Q: The target is a bacterial antibiotic biosynthesis monooxygenase, with this sequence: MSNALTWIVLMSVRDGELDNARTLMREMVESTQAEPGTLAYEWFLTEDSSTCHLYERYADSDAAMVHIGTFGQKYAERFMGCFEPTNVHVYGEPSAEARTALDEFDATYFGTFGGFFR

The starting binder is a 116-residue nanobody: QVQLQESGGGLVQPGGSLRLSCAASGDIFSIFIVGWYRQSPGKQRELVATIFKSGYTAHVYSVKGRFTISRENAKNAWYLQMNSLKPEDTGVYYCHAVDRGFKSSWGQGTQVTVSS

Computed backbone of the complex, before any changes:
């Protein structure tokens, strides 16, 4: 059974903040590349750049906690200045600690129903 | 608004230990995450350790198991236990708190000097 934890952050880009959002995204990607337990970290924009989805995958809940800690400490305030999150959808079986942390983001949880990841 | 005050810094020989303390006052129930940063001379602040409201620690900077972050709920205080100190650990150490609105609060810092 996989311990991997995946989520998607659904958000809009605040009016006039696209350049700041791009700068922040690049900083967060560089920081996240140093996290050995982060398996995927991909940002997607609609053609008009008004809506952004962030796809994240972690080897396990401990790896997820490392990322959440770094986000909260280094990036959260700037992030909320550039983006307006609307939903966080979490896939997998988070530990009690990971669930407690993700609840601070009003996450919706989807348990494993089937399938595989290569 | 949260106010933070660090203490416990000082001069120590290589291989020694120090315990830093961070006392919080004000709107302390809004804090969901606390971290310790350090700033070495001529460098930018770097995150050393993080602790969540639940007490779970997330390891974001490796000091090879030499540092341990902890919390004492009864005192509204956080600690950084620093063992096997090295000259490169010299710097100003800051306590940092993030509330549920994602607002940052910083302490004034405490100096740690490890003389070789």
């Amino acid at each position: 059974m996989s311990n991997a934890l995946t989520w998607i952050v659904l958000m809009s880009v605040r009016d006039g903040e696209l350049d700041n959002a791009r700068t922040l995204m690049r900083e967060m990607v560089e920081s996240t590349q140093a996290e050995p337990g982060t398996l995927a970290y991909e940002w997607f924009l609609t053609e008009d750049s008004s809506t952004c989805h962030l796809y994240e995958r972690y080897a396990d809940s401990d790896a997820a906690m490392v990322h959440i800690g770094t986000f909260g400490q280094k990036y959260a305030e700037r992030f909320m200045g550039c983006f307006e999150p609307t939903n966080v959808h979490v896939y997998g079986e988070p530990s009690a600690e990971a669930r407690t942390a993700l609840d601070e983001f009003d996450a919706t949880y989807f348990g494993t129903f089937g399938g595989f990841f290569r | 608004q949260v106010q933070l005050q660090e203490s416990g810094g000082g001069l120590v020989q290589p291989g020694g230990s120090l315990r830093l303390s961070c006392a919080a006052s004000g709107d302390i129930f809004s804090i969901f995450i606390v971290g310790w940063y350090r700033q070495s001379p001529g460098k930018q602040r770097e995150l050393v350790a993080t602790i969540f409201k639940s007490g779970y620690t997330a390891h974001v900077y490796s000091v090879k198991g030499r540092f341990t972050i902890s919390r004492e709920n009864a005192k509204n205080a956080w600690y950084l236990q620093m063992n096997s100190l090295k000259p490169e650990d010299t710097g100003v150490y800051y306590c940092h708190a993030v509330d549920r609105g994602f607002k940052s609060s910083w302490g004034q810092g405490t100096q740690v000097t490890v003389s070789s």

How does it sit on the target?

A: It lies against a helical surface. With the nanobody numbered sequentially, its Val34, Tyr37, Leu47 and His96 gather around the target's Gln73. Its Ile33, Phe52 and Tyr56 cover the stretch from target Asp62 to Gly69, while Phe102 rests on target Ala76, Met80 and Phe105. Binder Arg100 and Lys103 form salt bridges with target Glu104 and Glu77, respectively. All structures and binding outcomes here are computed, and none has been measured.

Q: The first candidate changes valine 34 to alanine in CDR1. Is predicted binding gained or reduced?

A: Neither; it's about the same, so the starting design remains the current lead. Val34 hydrogen-bonds to target Gln73 through a backbone contact, whereas alanine only grazes that residue. Binder Thr50 picks up a hydrogen bond to Gln73, which may compensate, and binder Ile33 shifts from target Gly69 to Ile68.

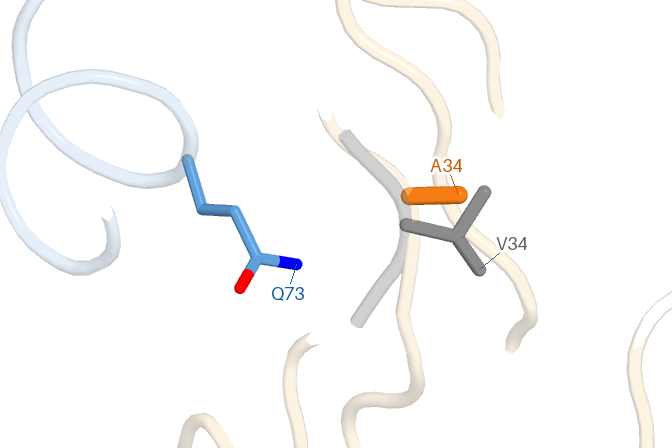
Valine 34 to alanine beside target Gln73, with the old side chain gray, the new one orange and target residues blue, as in every close-up. The close-ups each come from a single predicted structure, whose polar contacts are dashed; the discussion ignores those that don't recur across predictions.

Q: What's the predicted effect of serine 54 to arginine in CDR2 with valine 98 to isoleucine in CDR3?

A: Negative, and strongly so. Ser54 only brushes target Glu97 and Thr100, and Val98 lies at the edge of target Gly72 and Gln73. The candidate has no reliable pose. Both replacements are larger, so crowding is plausible, but neither can be blamed individually.

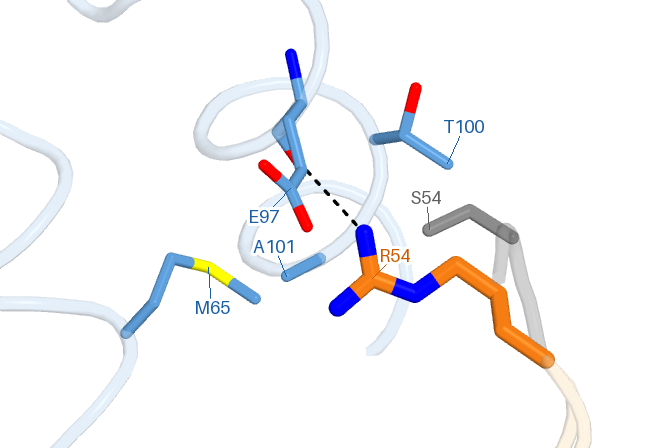
Serine 54 to arginine, with target Met65, Glu97, Thr100 and Ala101.

Q: Does alanine 58 to phenylalanine, in CDR2, compromise predicted binding relative to the current lead?

A: Yes, severely. Ala58 has no consistent contact with the target here, and with phenylalanine the complex cannot be modelled confidently. A rigid aromatic ring may be more than the space near target Met65 and Val66 can hold.

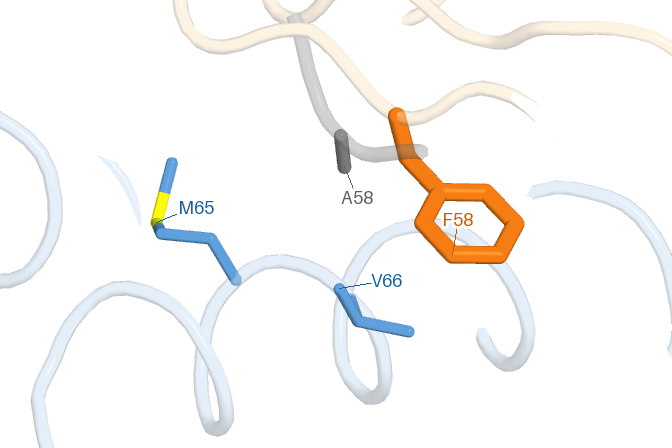
Alanine 58 to phenylalanine, laid onto the earlier pose, with target Met65 and Val66.

Q: Identify the impact of phenylalanine 52 to tyrosine, in CDR2, on binding strength.

A: Predicted binding strength falls sharply. Phe52 nestles among target Met65, Ile68, Gly69 and Ala101, a largely nonpolar patch. Tyrosine adds only a hydroxyl, yet no dependable pose emerges. That group probably finds neither room nor a hydrogen-bonding partner there.

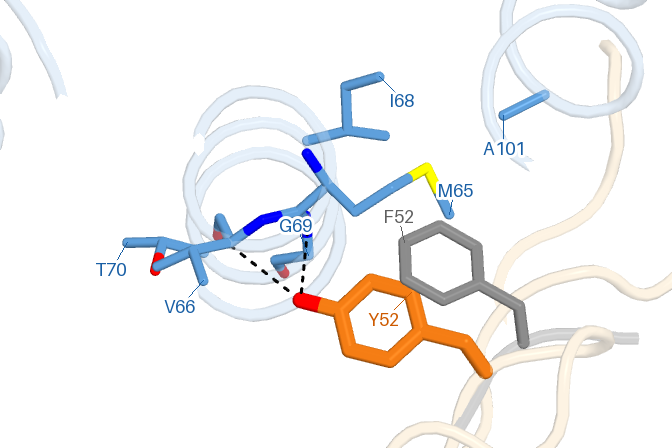
Phenylalanine 52 to tyrosine, with target Met65, Val66, Ile68, Gly69, Thr70 and Ala101.

Q: True or false: with valine 98 to glutamine in CDR3, the binder is predicted to bind less tightly than the current lead.

A: True, much less tightly, and its placement becomes uncertain. Valine's light touch on target Gly72 and Gln73 doesn't explain so large a loss. The small side chain may suit a cramped spot or help shape the loop.

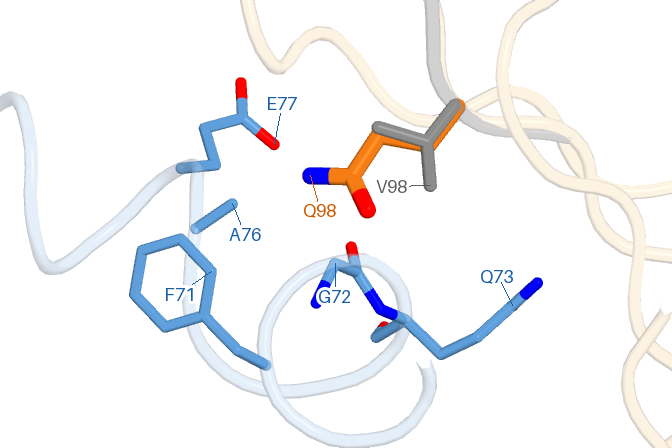
Valine 98 to glutamine, laid onto the earlier pose, with target Phe71, Gly72, Gln73, Ala76 and Glu77.

Q: Is predicted binding gained or reduced with phenylalanine 102 to leucine, in CDR3?

A: Greatly reduced. Phe102 lies against target Ala76, Met80 and Phe105, while the leucine candidate has no trustworthy pose. Leucine is also hydrophobic, but its shorter, branched shape may not reach across this patch.

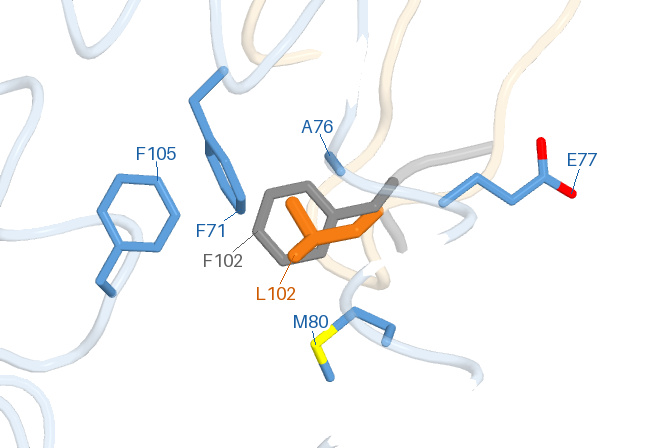
Phenylalanine 102 to leucine, with target Phe71, Ala76, Glu77, Met80 and Phe105.

Q: What's the predicted effect of valine 34 to glutamine in CDR1 together with histidine 96 to glutamine in CDR3?

A: Negative. Both original residues hydrogen-bond to target Gln73, and His96 also presses against it. Glutamine can form hydrogen bonds too, but the candidate settles into no clear pose. The fit around Gln73 may depend on shape as well as polarity, though the two changes can't be separated.

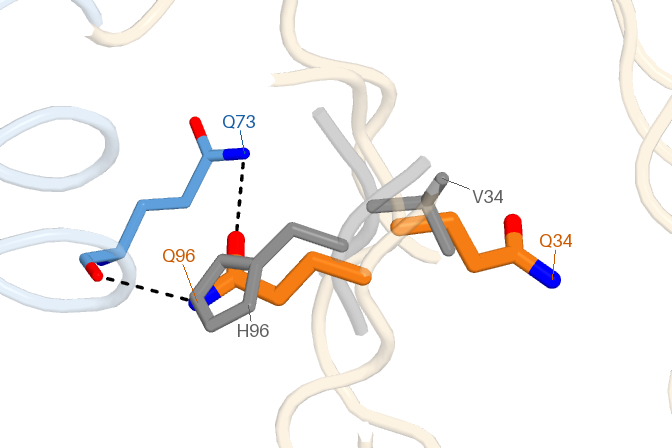
Histidine 96 to glutamine and valine 34 to glutamine, with target Gln73.

Q: Does isoleucine 33 to leucine, in CDR1, compromise predicted binding?

A: No, it's an improvement, and this candidate becomes the current lead. Isoleucine rests on target Gly69, whereas leucine rests on Gly72, about a helical turn along. Glycines leave the helix backbone exposed, and leucine, branching farther from its own backbone, may fit that shallow surface better.

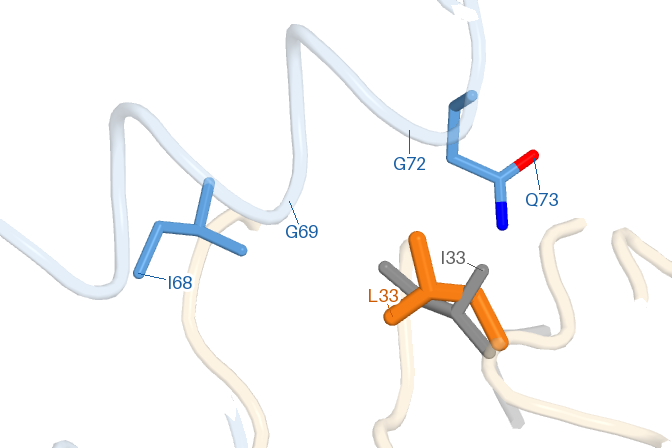
Isoleucine 33 to leucine, with target Ile68, Gly69, Gly72 and Gln73.

Q: Identify the impact of valine 34 to serine in CDR1 plus arginine 100 to tyrosine in CDR3.

A: Predicted binding strength decreases. Ser34 loses valine's backbone hydrogen bond to target Gln73. Arg100 lies against target Glu104 and forms a salt bridge with it, but neutral tyrosine hardly reaches it. Elsewhere, binder Ala49 and Thr50 gain hydrogen bonds to Gln73, and at target Glu77 a salt bridge from binder Lys103 replaces a hydrogen bond from binder Ser104. Since alanine at 34 was tolerated, the lost charge pair is a reasonable suspect, but it isn't isolated.

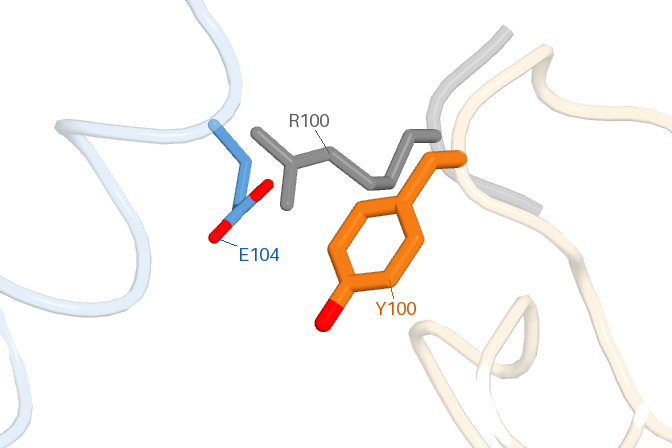
Arginine 100 to tyrosine, with target Glu104.

Q: True or false: lysine 53 to glutamate in CDR2 with serine 104 to aspartate in CDR3 gives weaker predicted binding than the current lead.

A: True, far weaker, with no convincing pose. Binder Lys53 sits just within reach of target Glu104, and binder Ser104 hydrogen-bonds to target Glu77. Each change puts a negative charge near another, so repulsion at either site or both is a likely cause.

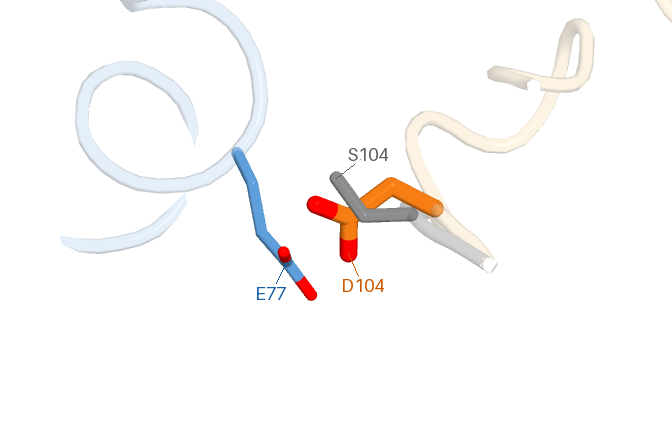
Serine 104 to aspartate, laid onto the earlier pose, with target Glu77.

Q: Is predicted binding gained or reduced with phenylalanine 102 to methionine, in CDR3?

A: Neither; it's essentially unchanged, and the current lead keeps phenylalanine. Methionine covers the same target Ala76, Met80 and Phe105 and adds a hydrogen bond between its backbone and that of target Glu77. Binder Ser54 also settles against target Thr100. Considering leucine's result, this patch seems to need hydrophobic reach, which a ring or a long flexible chain can supply.

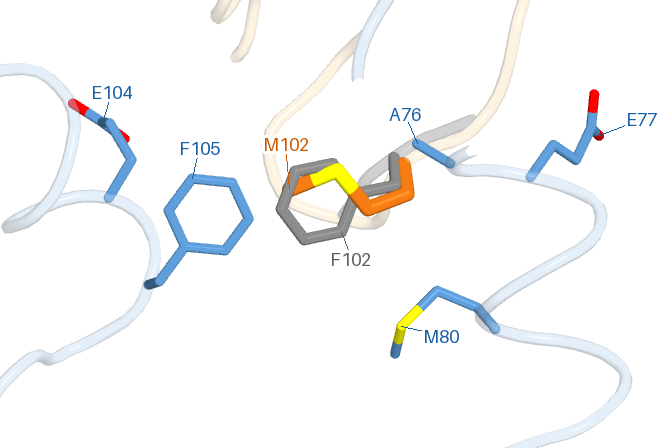
Phenylalanine 102 to methionine, with target Ala76, Glu77, Met80, Glu104 and Phe105.

Q: What's the predicted effect of alanine 58 to tryptophan in CDR2 with valine 98 to asparagine in CDR3?

A: Strongly negative. Ala58 has no stable target contact and Val98 only skims target Gly72 and Gln73, yet replacing them leaves the pose unresolved. Either could be responsible, since an aromatic at 58 and an amide at 98 each fared badly alone.

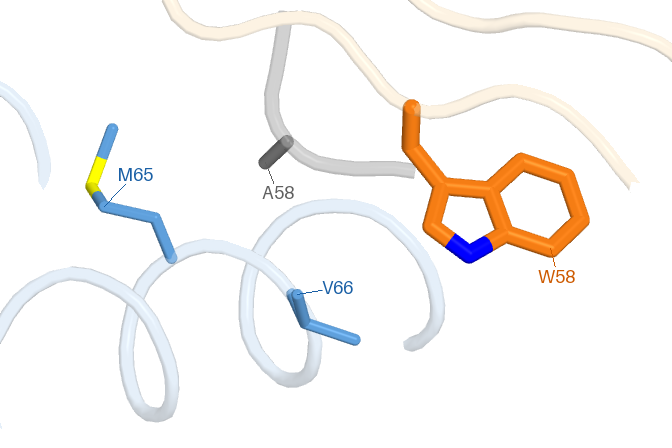
Alanine 58 to tryptophan, laid onto the earlier pose, with target Met65 and Val66.

Q: Does phenylalanine 32 to lysine in CDR1, combined with lysine 53 to tryptophan in CDR2, compromise predicted binding?

A: Yes, heavily, and no reliable pose remains. In the current lead, Phe32 lies on target Ala101, Glu104 and Phe105, and Lys53 is at the fringe of Glu104. The pair trades a packed ring for a charge and puts bulk where a flexible, positive side chain was. Either might be the problem.

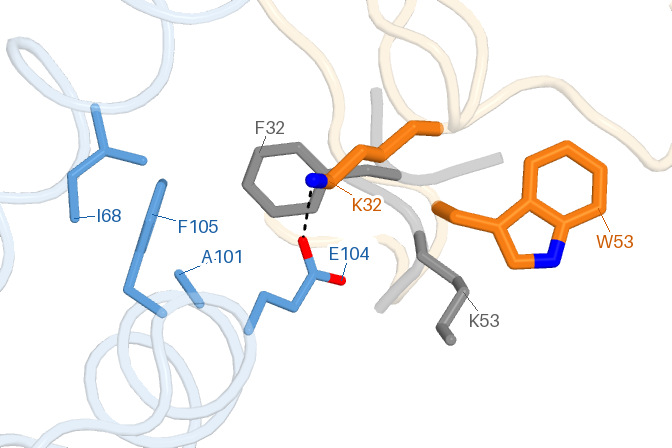
Phenylalanine 32 to lysine and lysine 53 to tryptophan, with target Ile68, Ala101, Glu104 and Phe105.

Q: Identify the impact of phenylalanine 32 to tryptophan in CDR1 with glycine 101 to glutamate in CDR3.

A: Predicted binding strength increases, and both changes join Leu33 in the current lead. Trp32 keeps phenylalanine's contacts with target Glu104 and Phe105, gives up Ala101 and reaches Ile68 and Gly72. Its broader ring plausibly bridges the neighbouring helices better. Binder position 101 has no lasting target contact before or after, but glutamate could affect the loop, so tryptophan can't take sole credit.

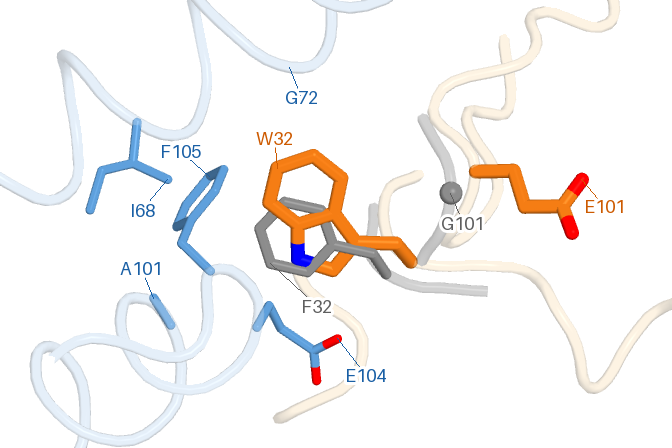
Phenylalanine 32 to tryptophan and glycine 101 to glutamate, with target Ile68, Gly72, Ala101, Glu104 and Phe105.

Q: True or false: tyrosine 56 to lysine, in CDR2, is predicted to bind less tightly than the current lead.

A: True, so tyrosine stays. Tyr56 hydrogen-bonds to target Asp62 and leans on Met65 and Glu97. Lysine still touches the latter two and forms a salt bridge with Asp62. An exposed charge pair may be worth less than the broad, rigid surface of the ring.

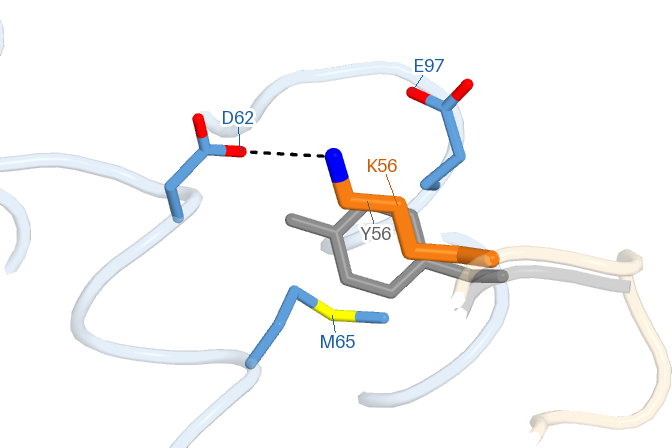
Tyrosine 56 to lysine, with target Asp62, Met65 and Glu97.

Q: Is predicted binding gained or reduced with alanine 58 to leucine, in CDR2?

A: Gained, and the change is kept. In the current lead, Ala58 now touches target Val66. Leucine holds that contact with a larger nonpolar side chain, and binder Thr50 gains a hydrogen bond to target Gln73. Leucine may fill a space too tight for aromatic rings, although those were tried on earlier designs.

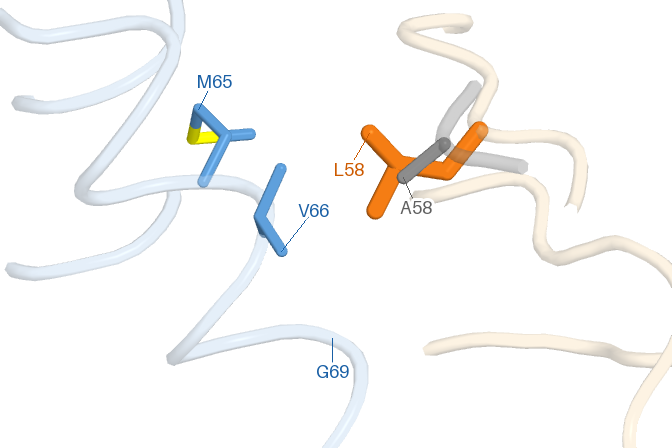
Alanine 58 to leucine, with target Met65, Val66 and Gly69.

Q: Which design is best overall?

A: That last candidate, which carries Trp32, Leu33, Leu58 and Glu101. It has a confidently modelled interface and is predicted to bind far better than the starting design. Its sequence is: QVQLQESGGGLVQPGGSLRLSCAASGDIFSIWLVGWYRQSPGKQRELVATIFKSGYTLHVYSVKGRFTISRENAKNAWYLQMNSLKPEDTGVYYCHAVDREFKSSWGQGTQVTVSS

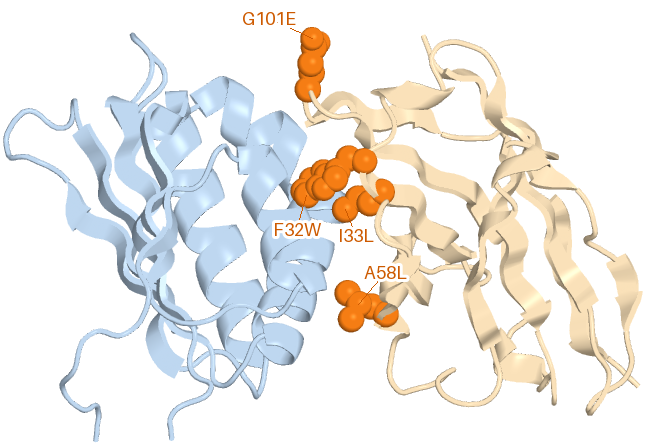
The whole final complex, with the target pale blue, the binder pale orange and side chains that differ from the start as orange spheres.

Q: What does this target want from a binder?

A: The predictions favor well-fitted hydrophobic side chains around a polar center. That center is target Gln73, hydrogen-bonded by binder Val34, Tyr37, Thr50 and His96 and flanked by Leu33 and Leu47. Around it, they favor a broad aromatic at binder position 32, leucine at 33 and 58, phenylalanine at 52, tyrosine at 56, and phenylalanine or methionine at 102. A positive charge near target Glu104 also seems suitable, and Lys53 supplies that salt bridge in the final design.

They disfavor a hydroxyl on the ring at binder position 52, aromatics at 58, lysine at 56 and leucine at 102. Valine 98 is best left alone despite its faint contact, and acidic residues facing target Glu77 and Glu104 look risky, though that evidence comes from a paired change.